Side-chain replacements in a nanobody directed at ribosomal protein S24

The target is eukaryotic protein S24, a component of the 40S ribosomal subunit. The site lies mainly on its beta strands and adjoining loops, where aromatic and aliphatic side chains sit among basic and polar ones.

Target sequence: MNDTVTVRTRKFMTNRLLQRKQMIVDVLHPGKATVPKTEIREKLAKMYKTTPDVVFVFGFKTQFGGGKTTGFGMIYDSLDYAKKNEPKYRLQRVCHSLMLIVLHD

Starting nanobody (VHH) sequence: EVQLVESGGGLVQPGGSLTLSCAASGSTSILIQDAWYRQAPGKKRELVAGIDIFGIIGYMDSVKGRFTISRDNAKNSVYLQMNSLRAEDTAVYYCAAQYFSYDDFLQYWGQGTLVTVSS

Predicted structure:
Amino acid sequence: MNDTVTVRTRKFMTNRLLQRKQMIVDVLHPGKATVPKTEIREKLAKMYKTTPDVVFVFGFKTQFGGGKTTGFGMIYDSLDYAKKNEPKYRLQRVCHSLMLIVLHD
Amino acid sequence: EVQLVESGGGLVQPGGSLTLSCAASGSTSILIQDAWYRQAPGKKRELVAGIDIFGIIGYMDSVKGRFTISRDNAKNSVYLQMNSLRAEDTAVYYCAAQYFSYDDFLQYWGQGTLVTVSS
Repeated sequence: MNDTVTVRTRKFMTNRLLQRKQMIVDVLHPGKATVPKTEIREKLAKMYKTTPDVVFVFGFKTQFGGGKTTGFGMIYDSLDYAKKNEPKYRLQRVCHSLMLIVLHD
Repeated sequence: EVQLVESGGGLVQPGGSLTLSCAASGSTSILIQDAWYRQAPGKKRELVAGIDIFGIIGYMDSVKGRFTISRDNAKNSVYLQMNSLRAEDTAVYYCAAQYFSYDDFLQYWGQGTLVTVSS
């Protein structure tokens, strides 16, 4: 197993209105293909002592020459805040019918 | 380079409504969020409402339930529906857009549009 995947962050800032933290995410993966977003989310969650459920990443672009990928990361203060603003159809997309029934109750 | 153009400001009576619009052009970077700010005379500019690319929305406490932010991705435009307006809402309203450029976060501002709530 190749353990050389390193995640680091920069330009960290807090967005109080949206109750989140945001940062630029660098992924160092020499000799390895594209790193899955789930792995990046898990590593960020460990770094910031939270859970992957509140970590969102996107916009990744691999540097020419390979081995380094840069994107945008967000960490929300709580899952409950994010769910308050989610449309019903997006909750259904990420949840099975049992979870949707619970949210409607 | 991103250019933001606001419209929809004006004079309105207390309890009235206005819709502010902000059209963006020229962007090649990744949009992260849109926001509306306001600045009353002699006061600091304050963040009123924001919307991010996941559709997460936030409002300052004094406008919750009265103001609604929305975005039309096809028109690359953001709107602020302001209802039940009060004298305290009198200010110049600015739209702002934040983009991700891989090296930094970039913030762009519109020119501002004046909203006056007065009898």

Residues are numbered sequentially along each chain, without an antibody numbering scheme. All structures and outcomes are computed, and none has been confirmed by experiment. Each mutant is made from, and compared with, the best design so far, called the working design.

Mutant 1. Should p.Asp104Glu and p.Phe105Asn be adopted in CDR3, the target is predicted to be held more weakly. Asp104 forms a salt bridge with target Lys11, and Phe105 lies against target Lys11, Met13, Gln22, Met23, Ile24 and Phe72. The mutant cannot be placed reliably, but a small amide is probably a poor substitute for a ring on this largely nonpolar patch. Neither replacement is kept.

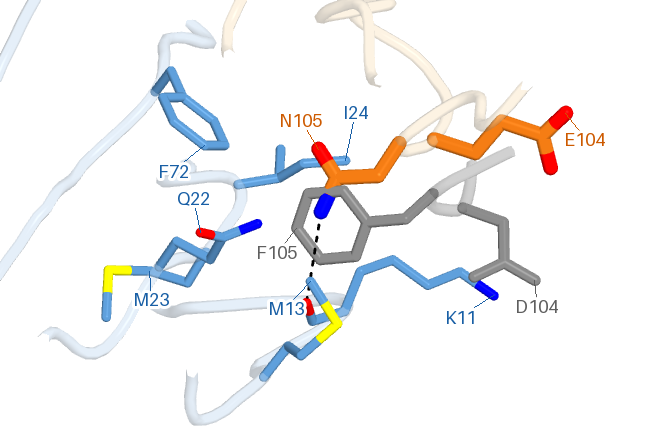
Binder p.Asp104Glu and p.Phe105Asn near target Lys11, Met13, Ile24 and Phe72, with old side chains gray, new ones orange and target residues blue. Only one of the repeated predictions is pictured each time, with dashes for its possible hydrogen bonds; a bond that most other predictions lack is treated as absent in the text.

Mutant 2. The CDR2 pair p.Gly50Leu and p.Gly55Lys is modelled as a probable gain in binding. Gly50 only grazes target Leu17 and Leu18, whereas Leu50 rests on Leu18, which binder Asp52 now also reaches. Position 55 has no stable contact before or after, so added hydrophobic packing is the likelier cause, although it is not isolated. Both replacements enter the working design.

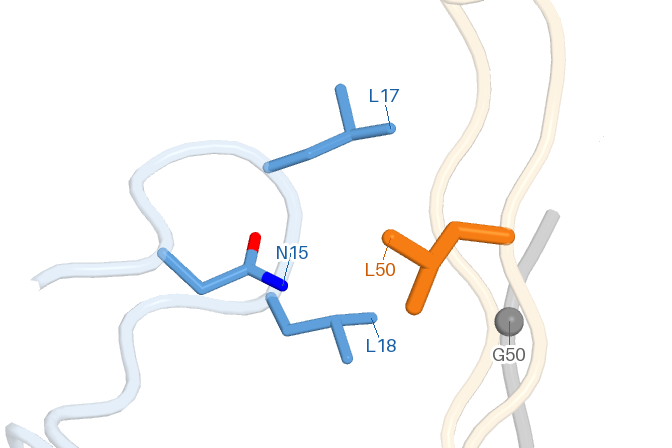
Binder p.Gly50Leu near target Asn15, Leu17 and Leu18.

Mutant 3. In the modelled complex, the CDR2 mutant with p.Ile53Trp and p.Phe54Leu binds less favorably than the working design. Trp53 extends its position's reach from target Phe58 to Phe56, Met74 and Met99. Leu54 keeps target Phe56 but exchanges Phe58, Met74 and Ile101 for Tyr76. Binder Tyr102 loses its hydrogen bonds to target Arg10 and Gly59, suggesting that the reshaped CDR2 disturbs CDR3. The pair is discarded.

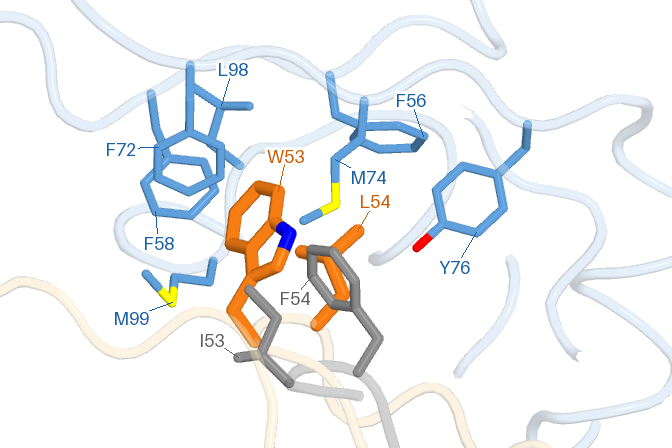
Binder p.Ile53Trp and p.Phe54Leu near target Phe56, Phe58, Met74 and Tyr76.

Mutant 4. With p.Tyr59Leu in CDR2 and p.Gln98Tyr in CDR3, the binder appears in the prediction to bind far less tightly. Tyr59 only brushes target Leu17, while Gln98 hydrogen-bonds to target Gln22. A bulky ring may not fit where the amide does, but no dependable structure emerges to show this. The working design stands.

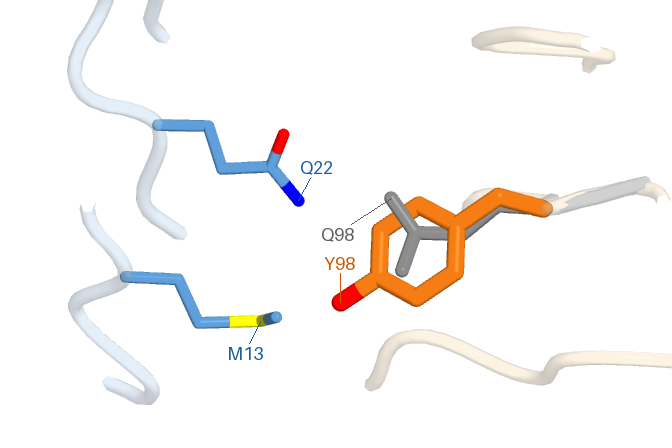
Binder p.Gln98Tyr near target Met13 and Gln22, with the mutant overlaid on the earlier design's pose.

Mutant 5. With p.Lys55Gly in CDR2 and p.Phe100Leu in CDR3 installed, the nanobody is expected to be an inferior binder. Phe100 covers target Ile24, Gly71 and Phe72, of which Leu100 retains only Phe72. Position 55 gains a faint contact with target Arg90, and binder Leu50 and Phe54 pick up target Leu17 and Tyr76, respectively. These gains apparently do not offset the lost ring surface, and neither replacement is retained.

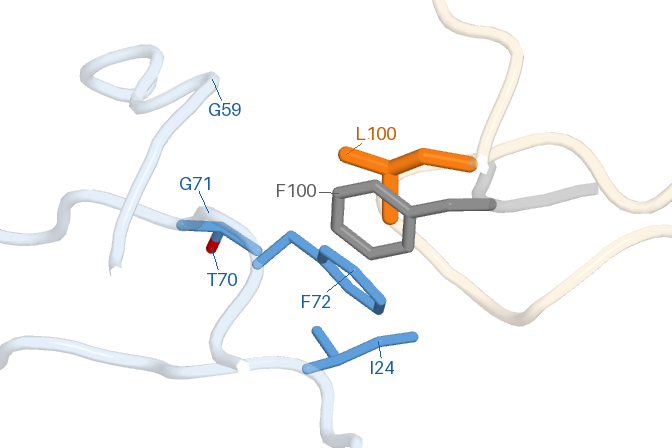
Binder p.Phe100Leu near target Ile24, Gly71 and Phe72.

Mutant 6. Should p.Gly58Val in CDR2 and p.Phe105Leu in CDR3 be adopted, a weaker hold on the target is predicted. Val58, like glycine, only skims target Leu17 and Leu18. Leu105 keeps just target Phe72 from the broad patch under Phe105. The binder shifts, and its Phe54 leaves target Phe58 and Ile101, which suggests that the ring at 105 helps fix the orientation. Both are dropped.

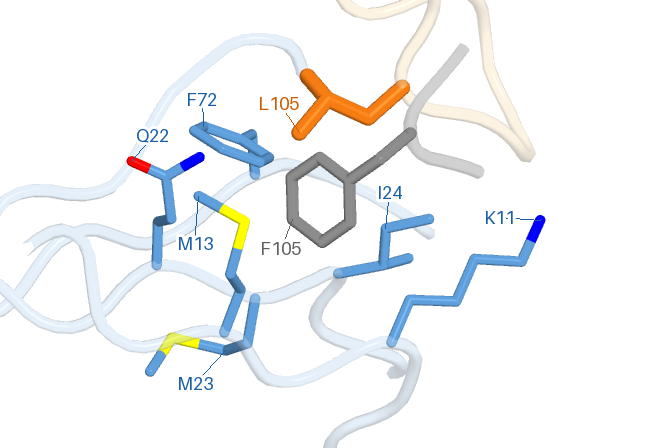
Binder p.Phe105Leu near target Met13, Gln22, Ile24 and Phe72.

Mutant 7. The combination of p.Gln33Leu in CDR1 and p.Tyr102Arg in CDR3 is modelled as probably a far worse binder. Leucine cannot make the hydrogen bonds that Gln33 forms with target Asn15 and Arg20. Tyr102 hydrogen-bonds to target Arg10 and Gly59 and lies against Lys61 and Thr70, whereas Arg102 merely grazes Thr70 in a shifted complex. Either loss could contribute, and the pair is rejected.

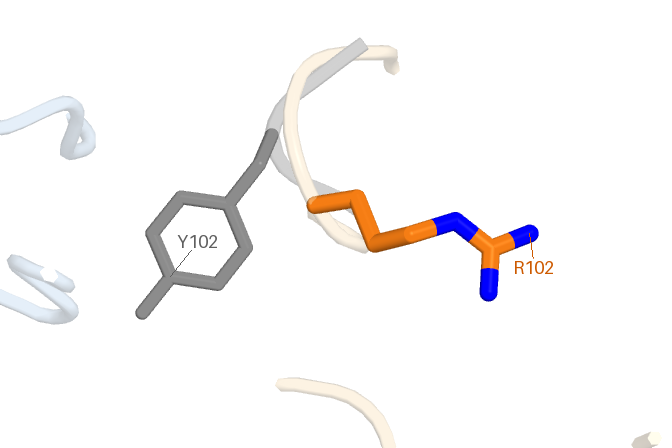
Binder p.Tyr102Arg, with the old binder overlaid on the new pose and no target residue near enough to draw.

Mutant 8. In the computed complex, the CDR2 mutant with p.Phe54His and p.Gly58Asn binds less favorably than the working design. Phe54 sits on target Phe56, Phe58, Met74 and Ile101, while His54 meets target Pro87 instead. Position 58 remains marginal beside target Leu18. The more polar imidazole probably suits the hydrophobic cluster poorly. The working design is unchanged.

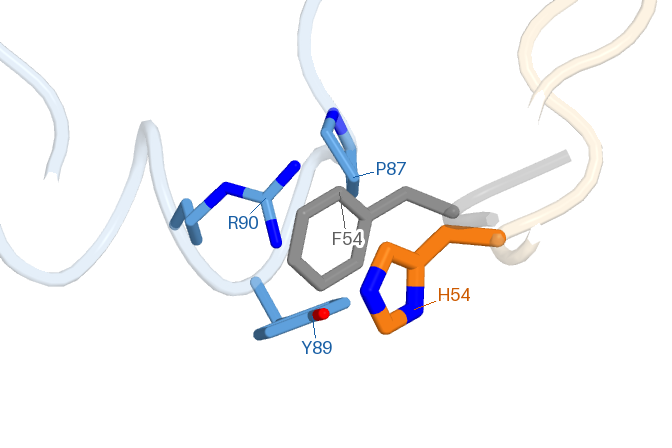
Binder p.Phe54His near target Pro87, Tyr89 and Arg90, with the old binder overlaid on the new pose.

Mutant 9. With p.Phe54Leu and p.Lys55Gly in CDR2, the binder is predicted to bind more tightly. Leu54 keeps target Phe56, Phe58 and Met74 and trades Ile101 for Tyr76. Gly55 lightly touches target Glu86 and Val94, where lysine has no stable partner. Binder Ile30 gains target Phe72, and the backbone of binder Asp103 hydrogen-bonds to target Arg10. The contrast with mutant 3 suggests that the value of Leu54 depends on its neighbors. Both replacements are carried forward.

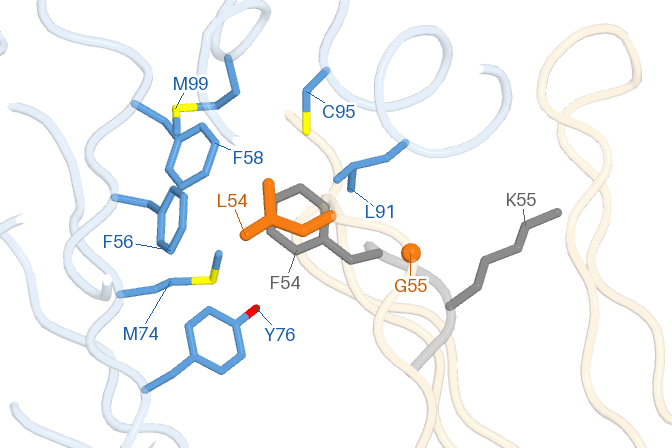
Binder p.Phe54Leu and p.Lys55Gly near target Phe56, Phe58, Met74 and Tyr76.

Mutant 10. With p.Ile57Asp and p.Gly58Met installed in CDR2, the nanobody is expected to prove a poorer binder. Asp57 lacks isoleucine's light contacts with target Leu18 and Arg90. Met58 turns a marginal contact with target Leu17 into packing, but binder Leu47 loses that residue, so one contact may simply displace another. Binder Leu54 and Asp103 also lose target Phe58 and Arg10, respectively. Neither replacement is kept.

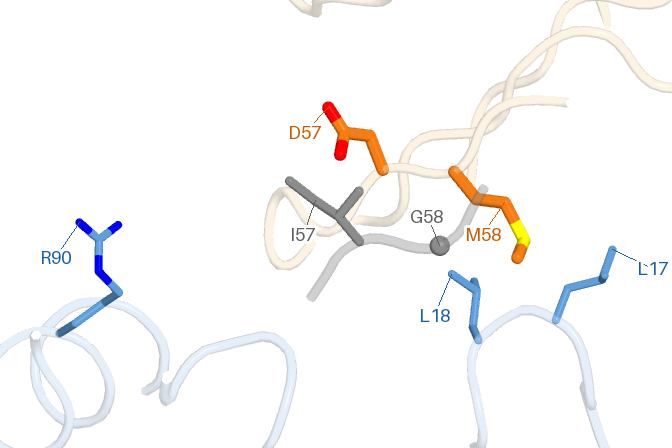
Binder p.Ile57Asp and p.Gly58Met near target Leu17, Leu18 and Arg90.

Mutant 11. Should p.Phe100Asn and p.Asp104Glu be adopted in CDR3, the target is expected to be held more weakly. Asn100 scarcely reaches target Ile24, Gly71 and Phe72, which the ring covers. Glu104 keeps the negative charge but loses the salt bridge to target Lys11, so charge alone seems insufficient here. The effects cannot be separated, and both replacements are discarded.

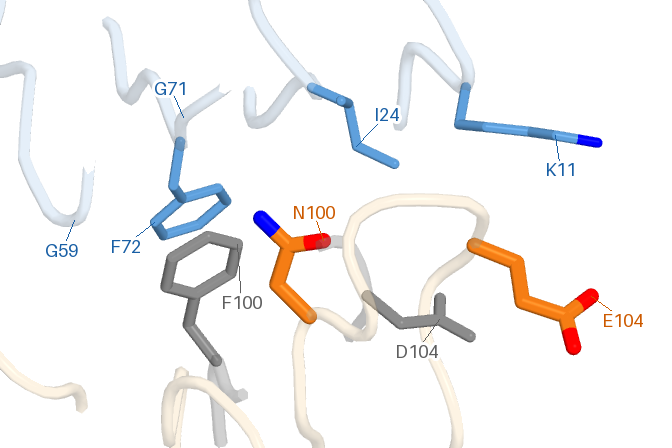
Binder p.Phe100Asn and p.Asp104Glu near target Lys11, Ile24, Gly71 and Phe72.

Mutant 12. The CDR2 pair p.Leu50Met and p.Ile53Leu is computed to be a probable improvement in binding. Met50 rests on target Leu18 as leucine does, and Leu53 preserves isoleucine's contacts with target Phe58 and Met74. A subtler gain in shape fit is possible, but the contacts do not explain the result. Both replacements join the working design.

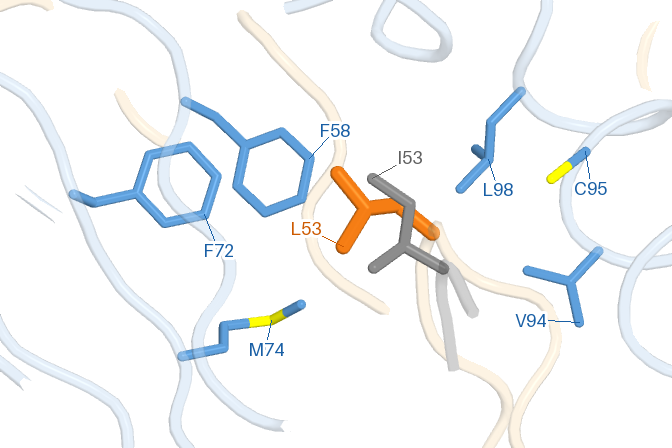
Binder p.Ile53Leu near target Phe58, Phe72 and Met74.

Mutant 13. In simulation, the CDR2 mutant with p.Leu54Asp and p.Gly58Thr binds far less favorably than the working design. Leu54 lies among target Phe56, Phe58, Met74, Tyr76 and Val94, while Gly58 hardly engages target Leu17 and Leu18. No reliable complex results, plausibly because burying a carboxylate among nonpolar groups is costly. The pair is rejected.

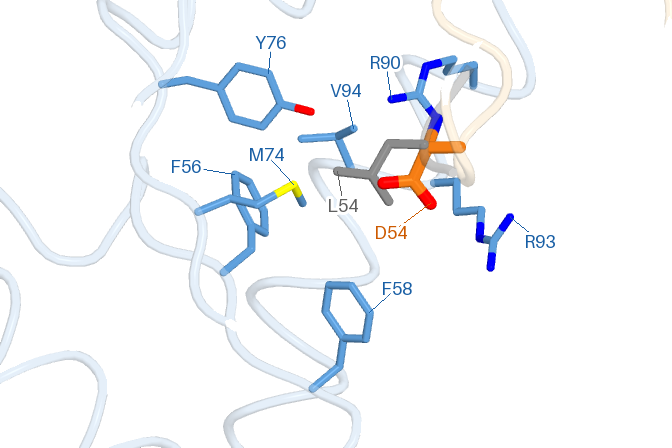
Binder p.Leu54Asp near target Phe56, Phe58, Met74, Tyr76 and Val94.

Mutant 14. With p.Asp52Gln in CDR2 and p.Phe105Leu in CDR3, predicted binding appears far weaker. Asp52 forms a salt bridge with target Arg20 and a hydrogen bond with target Tyr76, and Phe105 spans the patch around target Met13, Ile24 and Phe72. The mutant's placement is uncertain, but removing both charge and ring probably undermines separate anchors. The working design stands.

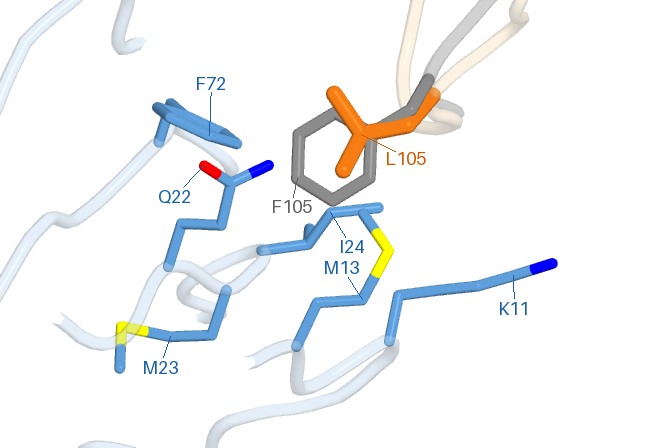
Binder p.Phe105Leu near target Met13, Met23, Ile24 and Phe72.

Mutant 15. With p.Leu54Phe in CDR2 and p.Phe100Leu in CDR3 installed, a far inferior binder is predicted. Phe54 stays on the hydrophobic cluster but exchanges target Tyr76 and Val94 for Leu98. Leu100 again gives up target Ile24 and Gly71, and binder Ile30 loses target Phe72. Reduced packing around that ring is a plausible contributor. Neither replacement is retained.

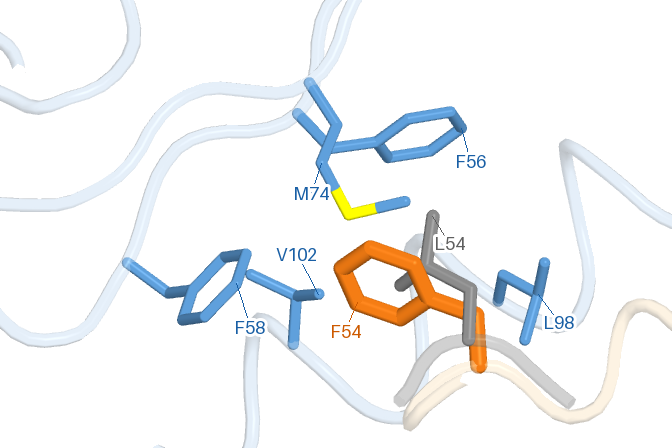
Binder p.Leu54Phe near target Phe56, Phe58, Met74 and Leu98, with the old binder overlaid on the new pose.

Mutant 16. Should p.Leu53Phe in CDR2 and p.Phe100Leu in CDR3 be adopted, the target is predicted to be held far more weakly. Phe53 keeps target Phe58 and Met74, while Leu100 retains only target Phe72. Binder Ile30 and Leu54 lose target Phe72 and Phe58, respectively. Leu100 recurs in unfavorable mutants, which implicates it, although it is never tested alone. Both are dropped.

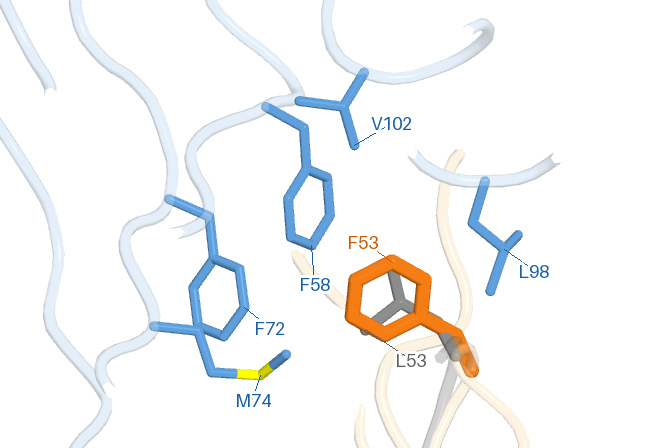
Binder p.Leu53Phe near target Phe58, Phe72 and Met74.

Mutant 17. The combination of p.Ile30Leu in CDR1 and p.Asp103Tyr in CDR3 is modelled as probably a worse binder. Leu30 leaves target Phe72 and only brushes target Phe58. Tyr103 preserves the backbone hydrogen bond to target Arg10 and adds packing against target Gln63 and Thr70. That addition may not repay the lost CDR1 contact or negative charge. The working design is unchanged.

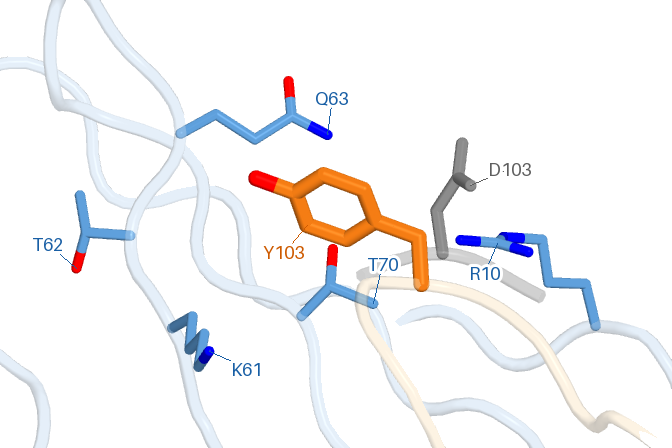
Binder p.Asp103Tyr near target Arg10, Gln63 and Thr70.

Mutant 18. In the modelled complex, the CDR2 mutant with p.Met50Val and p.Leu53Met binds about as favorably as the working design. Val50 adds target Leu17 to Leu18, and Met53 adds target Phe72 to Phe58 and Met74. These positions seem to tolerate different nonpolar shapes, though the extra contacts bring no evident benefit. The pair is not carried forward.

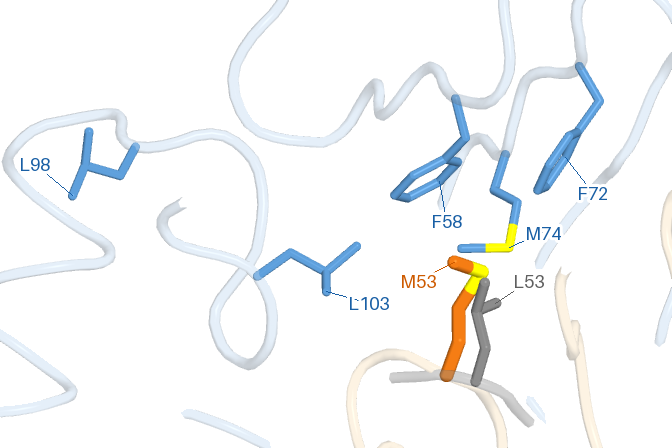
Binder p.Leu53Met near target Phe58, Phe72 and Met74.

The best design overall is mutant 12, which has a confidently modelled interface and is predicted to bind far better than the starting nanobody. Its net replacements are p.Gly50Met, p.Ile53Leu and p.Phe54Leu, position 55 having returned to glycine.

Final sequence: EVQLVESGGGLVQPGGSLTLSCAASGSTSILIQDAWYRQAPGKKRELVAMIDLLGIIGYMDSVKGRFTISRDNAKNSVYLQMNSLRAEDTAVYYCAAQYFSYDDFLQYWGQGTLVTVSS

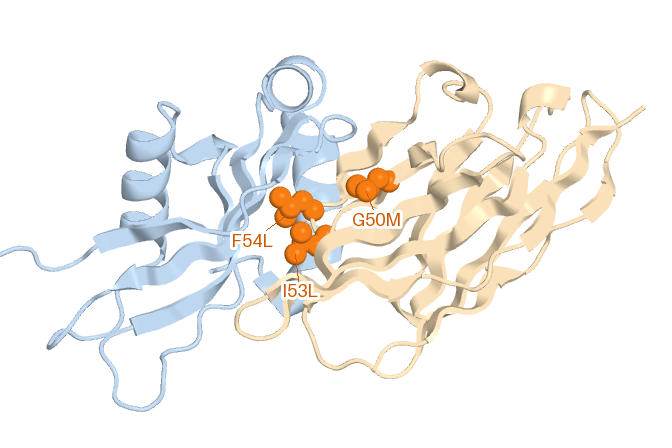
The whole final complex, with the target pale blue, the binder pale orange and side chains that differ from the start as orange spheres.

Because the replacements come in pairs, preferences at single positions are inferences. In CDR2, the predictions favor medium-sized nonpolar side chains: methionine or a similar residue at 50 against target Leu18, and leucines at 53 and 54, followed by Gly55, against the cluster around target Phe58 and Met74. In CDR3 they favor phenylalanine at 100 and 105 over target Ile24 and Phe72, with binder Ile30 and Ile32 also resting on Phe72.

The predictions also favor keeping the surrounding polar pairs: binder Asp52 with target Arg20 and Tyr76, binder Gln33 with target Arg20, binder Gln98 with target Gln22, and binder Asp104 with target Lys11. They disfavor mutants with smaller residues at binder positions 100 or 105, polar or charged residues at 54, or aromatic bulk at 53, and no mutant that replaces binder Gly58 improves predicted binding.